Interviewer: What is the target, and where does the binder sit?

Designer: It is a bacterial OmpA family protein. A 67-residue helical minibinder lies against its helices and neighboring strands and loops. The structures are predictions, and every binding outcome is inferred from them rather than measured.

Interviewer: The target sequence is MIVQQKGRIEALDSALKKKLLERVEELEKYASDFFGRLREVFANNPDIKVVGDRFVFQSEVLFASGEATLSAAGGGDLDKFAAVYRQLASRLPADLPVIIEVQGHTDRVPVRGRFPSNWELSTARAQQVVNYLIQQGIPPERLAAVGMAEYHPIDPADNAEAYRRNRRIELKITSR

The starting binder, our first baseline, is SIAVLQYLLEEAEEEFEEKRRLYRRRRRRRRRGGSSSSEEDEEIEVQIMVLNFRIILLRSLIRKAAQ

Structure prediction before any mutation:
Amino acid sequence: MIVQQKGRIEALDSALKKKLLERVEELEKYASDFFGRLREVFANNPDIKVVGDRFVFQSEVLFASGEATLSAAGGGDLDKFAAVYRQLASRLPADLPVIIEVQGHTDRVPVRGRFPSNWELSTARAQQVVNYLIQQGIPPERLAAVGMAEYHPIDPADNAEAYRRNRRIELKITSR
Amino acid sequence: SIAVLQYLLEEAEEEFEEKRRLYRRRRRRRRRGGSSSSEEDEEIEVQIMVLNFRIILLRSLIRKAAQ
């Protein structure tokens, strides 16, 4: 389609167009620096990595089997994430509604013990990560906790290796 | 104007989905022993993240213009 929309954009006030492009460029540089720093910090940990648009922790890095209480090692890794966020936070415009959506995911094995289902386990895990990040200085308005249970596997295979990959916390950068 | 912002958002969303599809294809090839480079995959990841933030900005601007 030959679209008059391009002509309308070019007919914008030159000053307004320039301001928009400057805002976009600054934000894109922030995104590149933020994720680049995270890759550096976690370069030597194969269980913590960027996967496309998400930052992923395997659950066994953060929690004991079937539990929602953070391990000491898990706290340490979240400290590193929080430090990168704080180091770059002043570059994120205060009026931009960027949030970190913390998603809990499980494998398909039914949970036993204190949690009635993988819904409760995954939600409790996400909540614990959010609570910890708040304690480490990330503003509460920048966070959300979501339980996803077993219904969004990254590896649908029915084997132990796939189940390990599916047991994870994802940190998804999105907006409110 | 809102129409200009909507146009820019649609372009960014299309490019974002295109890069995500490319990334998933390249990851499948690596899992099966294909020849894709990890440095190239990291570049695509950066592009996806950059587009994600662009989309967030555009949606925010559209919301403000509509109030």

Each step alters the baseline, the best design so far. What does I to S at position 56 do?

Designer: It is predicted to impair binding severely. Binder I56, on the second helix, rests against target L96, T174 and S175. With serine, the binder has no reliable placement, suggesting that this patch needs nonpolar bulk.

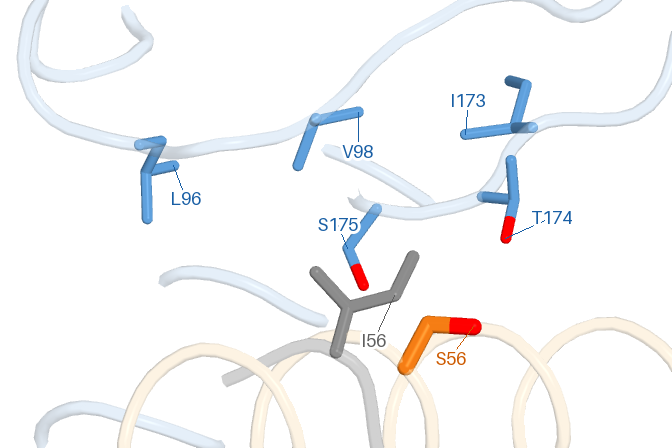
I to S at position 56, old side chain gray and new orange, with target residues including L96, T174 and S175 in blue. Only one of the repeated predictions is pictured each time, with dashes for its possible hydrogen bonds; the text follows the consensus of the predictions, so the two can differ.

Interviewer: And E to D at position 45?

Designer: Predicted binding is about unchanged, so glutamate stays. The shorter acid trades a salt bridge with target R39 for contact with V51 and a hydrogen bond to the G52 backbone, perhaps an even exchange.

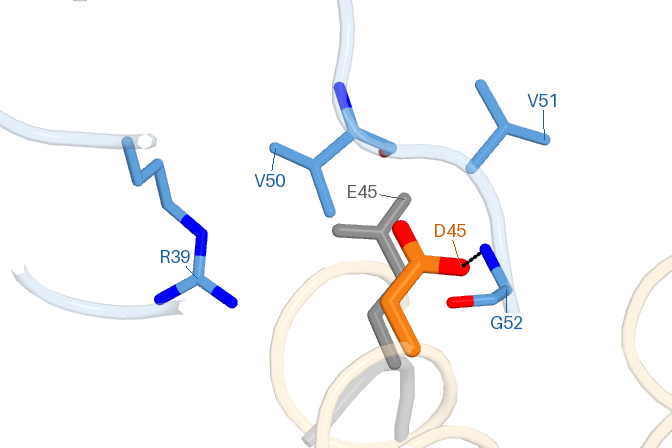
E to D at position 45, near target R39, V51 and G52.

Interviewer: What about E to Q at position 45, N to G at 52 and F to W at 53?

Designer: Together they are predicted to impair binding greatly. Glutamine loses the salt bridge to target R39, glycine loses the hydrogen bond to the target's I173 backbone, and tryptophan puts a larger ring beside target L27 and A31. Glycine may also loosen the helix, but no cause is isolated.

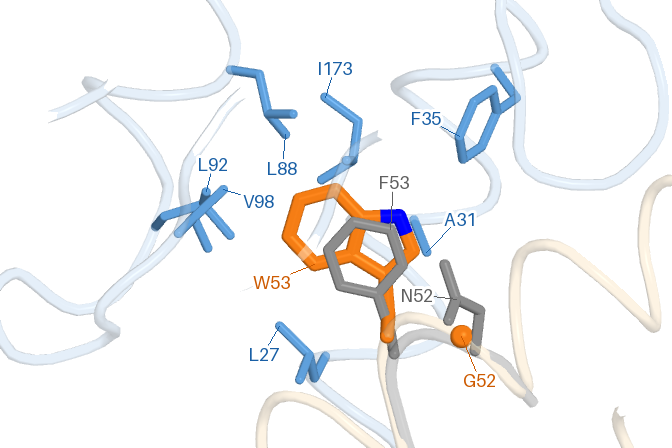
F to W at position 53 and N to G at 52, near target A31 and I173.

Interviewer: K to F at position 64?

Designer: Binding is predicted to hold steady, and lysine stays. Phenylalanine gives up the salt bridge to target D95 but removes a positive charge near target R23, effects that may cancel.

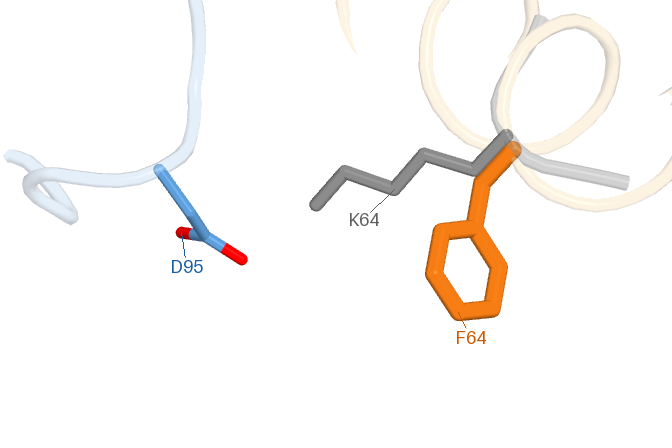
K to F at position 64, beside target D95.

Interviewer: How does I to L at position 56 fare?

Designer: It is predicted to impair binding. Leucine keeps target T174 and S175 but loses L96, while binder F53 loses target V98. Leucine and isoleucine are equal in size, so branching seems to matter.

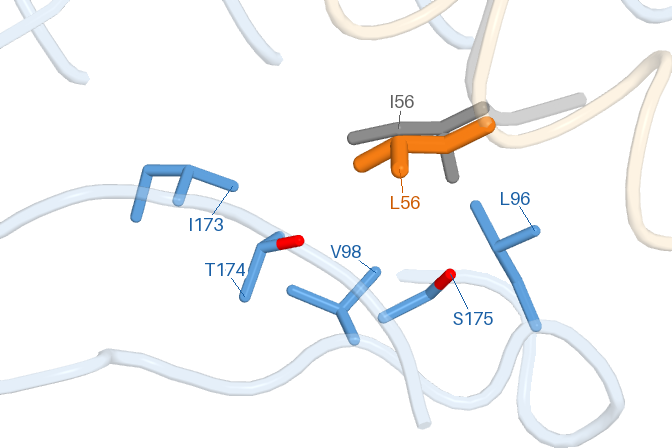
I to L at position 56, near target L96, T174 and S175.

Interviewer: And K to R at position 64?

Designer: No real difference in binding is predicted, so the baseline stands. Arginine preserves both the attraction to target D95 and the like charge near R23.

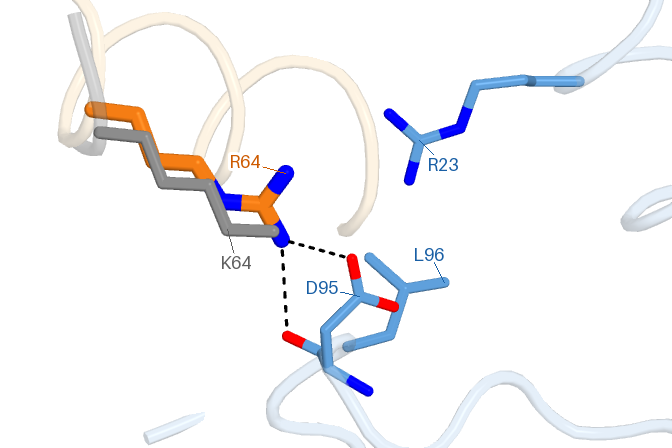
K to R at position 64, near target R23 and D95.

Interviewer: Take L to A at position 61, R to E at 63 and K to I at 64.

Designer: That set is predicted to impair binding. Binder L61 grazes target L20 and R23, binder R63 grazes target P97 and R176, and the lysine pairs with target D95. None of their replacements holds a lasting contact, so small losses may add up.

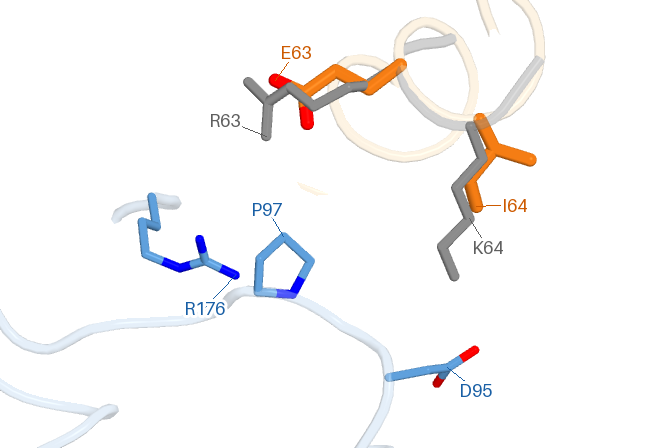
K to I at position 64 and R to E at 63, near target D95, P97 and R176.

Interviewer: L to M at position 8, E to R at 42 and V to I at 50?

Designer: Predicted binding stays level, and none is kept. Methionine, on the first helix, meets target L20 instead of I9. Binder positions 42 and 50 still touch target R39 and E28, respectively.

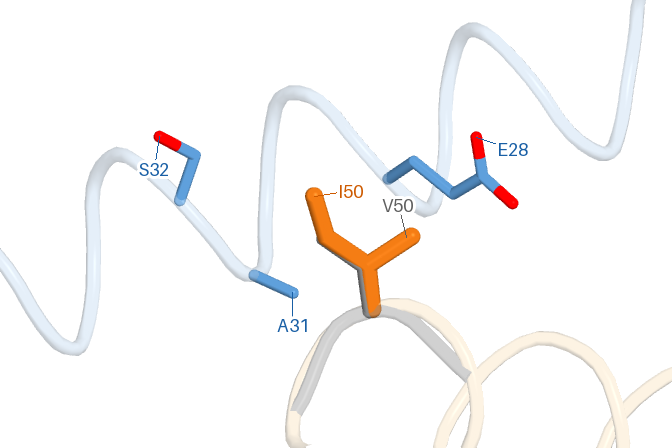
V to I at position 50, near target E28, A31 and S32.

Interviewer: What follows from Y to K at position 23, E to M at 42 and N to E at 52?

Designer: They are predicted to impair binding sharply. The original residues meet target V51, R39 and the I173 backbone, respectively. The variant cannot be placed with confidence, so contacts cannot identify the cause.

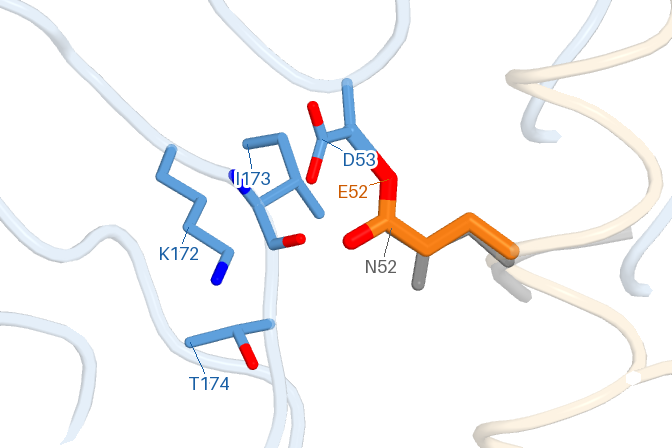
N to E at position 52, near target D53, K172 and I173.

Interviewer: F to Y at position 16, L to F at 57 and S to H at 60?

Designer: This step is predicted to improve binding and becomes the baseline. Tyrosine's added hydroxyl hydrogen bonds to target D53. Histidine keeps serine's contact with target P97, reaches L96 and hydrogen bonds to D95. Phenylalanine retains only target L27 among leucine's partners. The new hydrogen bonds may explain the gain, though the changes come together.

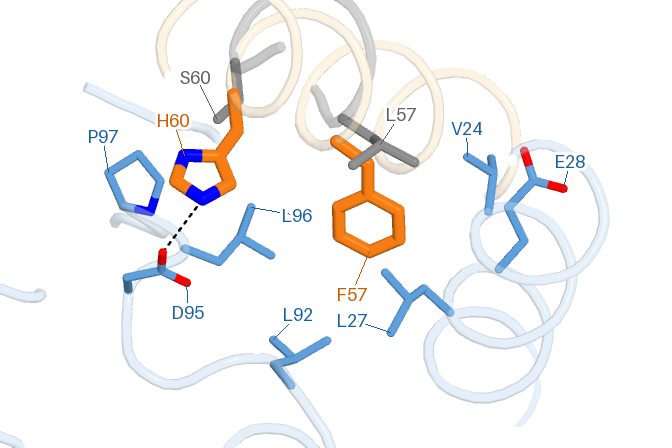
L to F at position 57 and S to H at 60, near target L27, D95 and P97.

Interviewer: How about V to F at position 4, F to M at 53 and R to K at 54?

Designer: Binding is predicted to stay much the same, so none carries forward. Binder F4 reaches target K17, L20 and L21, methionine keeps target A31 but loses I173, and lysine preserves the salt bridge to target E28.

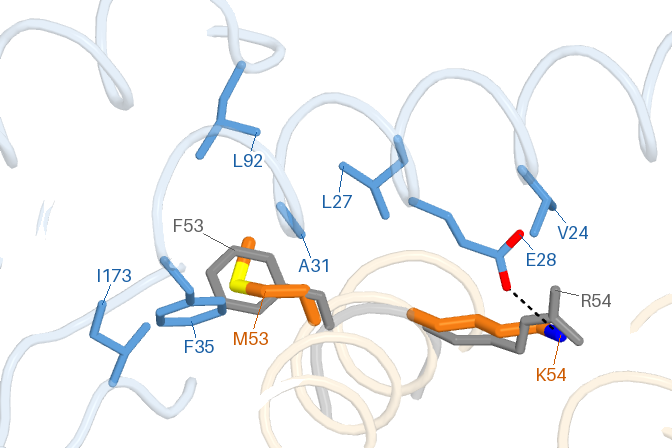
F to M at position 53 and R to K at 54, near target E28, A31 and L92.

Interviewer: M to F at position 49?

Designer: This change is predicted to improve binding and joins the baseline. Methionine touches target F35, whereas the ring also reaches A31, F34, F55 and I173. It probably fills this aromatic, nonpolar pocket more completely.

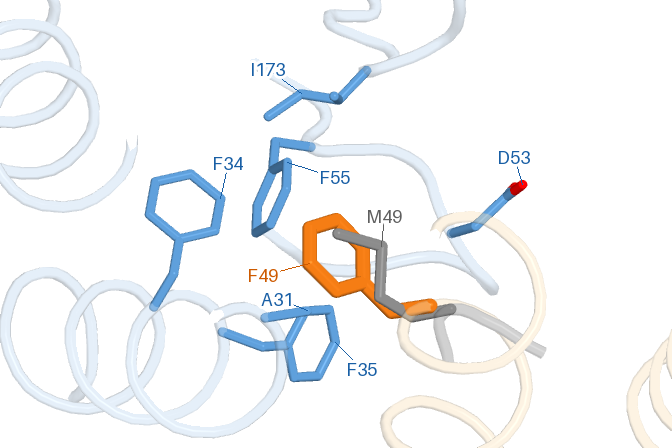
M to F at position 49, near target F34, F35 and F55.

Interviewer: L to I at position 5, N to K at 52 and H to S at 60?

Designer: The predicted effect is neutral, leaving the baseline in place. Isoleucine only brushes target L20, and serine loses the hydrogen bonds to target D95. Lysine keeps the bond to the target's I173 backbone and adds a salt bridge with D53, possibly compensating.

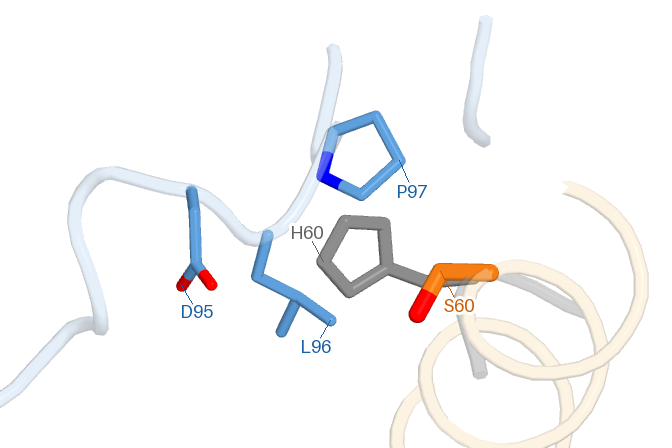
H to S at position 60, near target D95, L96 and P97.

Interviewer: And V to E at position 46?

Designer: Predicted binding hardly moves, so valine stays. Glutamate maintains contact with target F35 and adds a hydrogen bond to S32, without evident benefit.

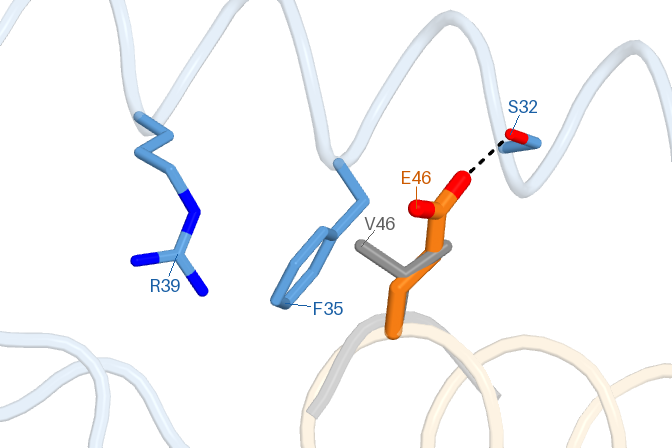
V to E at position 46, near target S32 and F35.

Interviewer: Y to W at position 7, I to N at 56 and K to Y at 64?

Designer: These are predicted to impair binding heavily, leaving no trustworthy placement. Binder Y7 has no stable contact to lose, and removing the lysine's charge is tolerated in an earlier step. That makes polar asparagine beside target L96 the likeliest cause, though unproven.

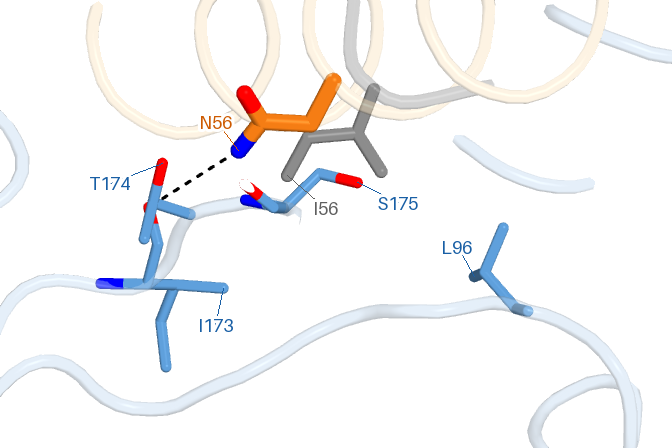
I to N at position 56, near target L96, T174 and S175.

Interviewer: What about V to F at position 4, V to E at 46 and F to M at 53?

Designer: The combination is predicted to improve binding and becomes the baseline. Binder F4 adds target L20 to valine's contact with K17, and binder E46 hydrogen bonds to target S32. Methionine keeps target A31 and L92 while losing L88 and I173. Each change appears earlier in a neutral step, so the gain may depend on their combination or on binder F49.

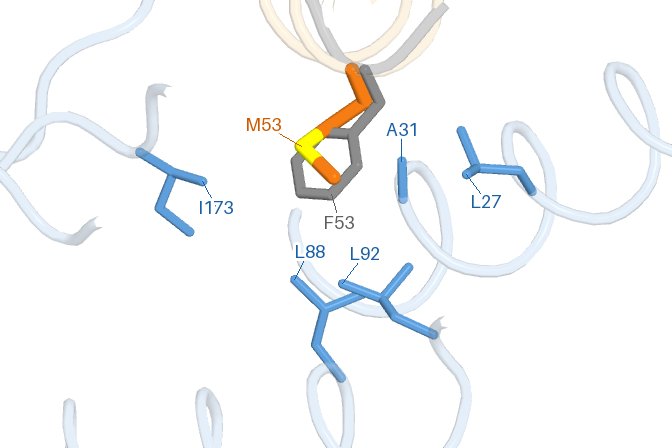
F to M at position 53, near target A31, L88 and L92.

Interviewer: R to E at position 27, E to W at 42 and F to E at 57?

Designer: This trio is predicted to impair binding. Binder position 27 lets go of target V51, and tryptophan forfeits a salt bridge with target R39. Binder E57 gains one with target R23, but its charge sits beside nonpolar L27 and L96, which may be costly.

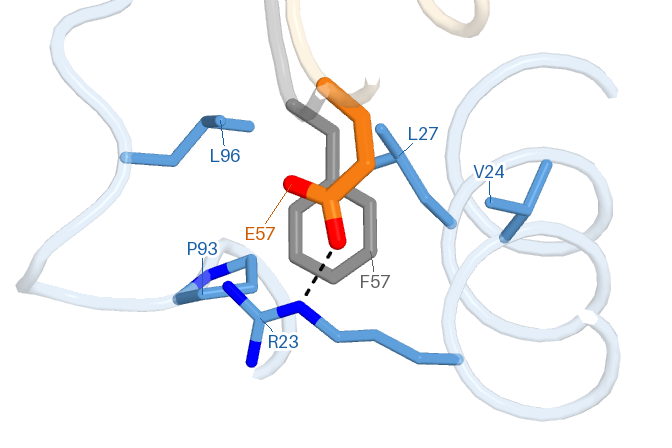
F to E at position 57, near target R23, L27 and L96.

Interviewer: L to M at position 8, E to T at 42 and F to L at 49?

Designer: Together these are predicted to impair binding. Methionine shifts from target L21 to L20, and threonine cannot form the salt bridge with target R39. Leucine keeps target A31 and F35 but loses F34, F55 and I173, plausibly underfilling the pocket.

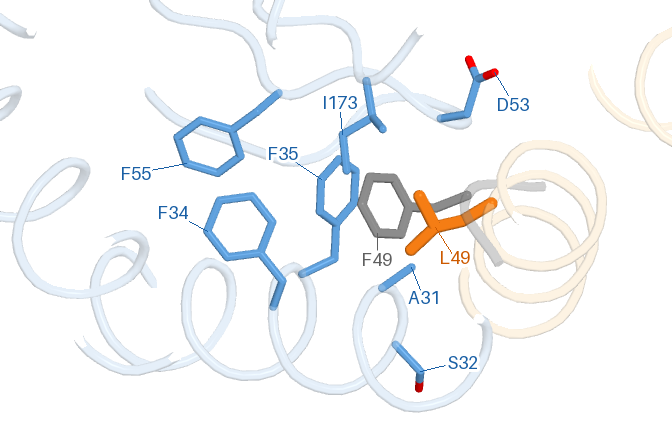
F to L at position 49, near target F34, F35 and F55.

Interviewer: Which design is best overall?

Designer: The one carrying F4, Y16, E46, F49, M53, F57 and H60. Together these changes are predicted to improve binding greatly over the start, with a confidently modelled interface. Its sequence is SIAFLQYLLEEAEEEYEEKRRLYRRRRRRRRRGGSSSSEEDEEIEEQIFVLNMRIIFLRHLIRKAAQ

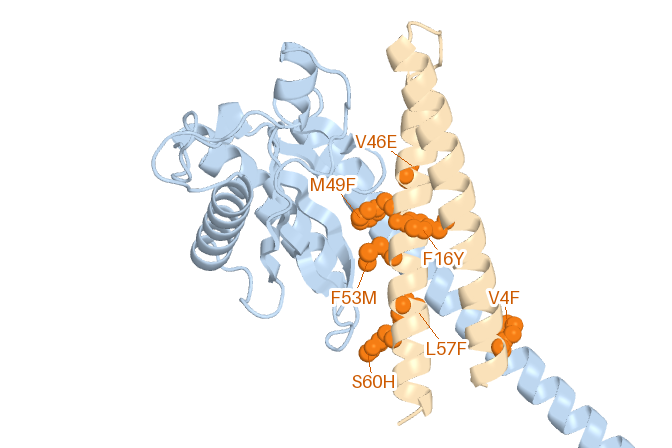
The final complex, target pale blue and binder pale orange, with side chains that differ from the start as orange spheres.

Interviewer: What does this target want from a binder?

Designer: The predictions favor a nonpolar core on the second helix. Single changes give the clearest evidence: phenylalanine at 49 for the pocket around target F34, F35 and F55, and isoleucine at 56 against target L96. Binder M53 and F57 extend that surface and F4 meets target L20, though their support comes from grouped changes.

Around the core, the favored design has polar partners: binder Y16 for target D53, acids at 42 and 45 for target R39, E46 for target S32, a hydrogen bond donor at 52 for the target's I173 backbone, a positive charge at 54 for target E28, and H60 for target D95. Position 64 is more tolerant.

The predictions disfavor polar residues or even leucine at 56. Less certainly, they argue against glycine or glutamate at 52, an acid at 57 and a smaller side chain at 49.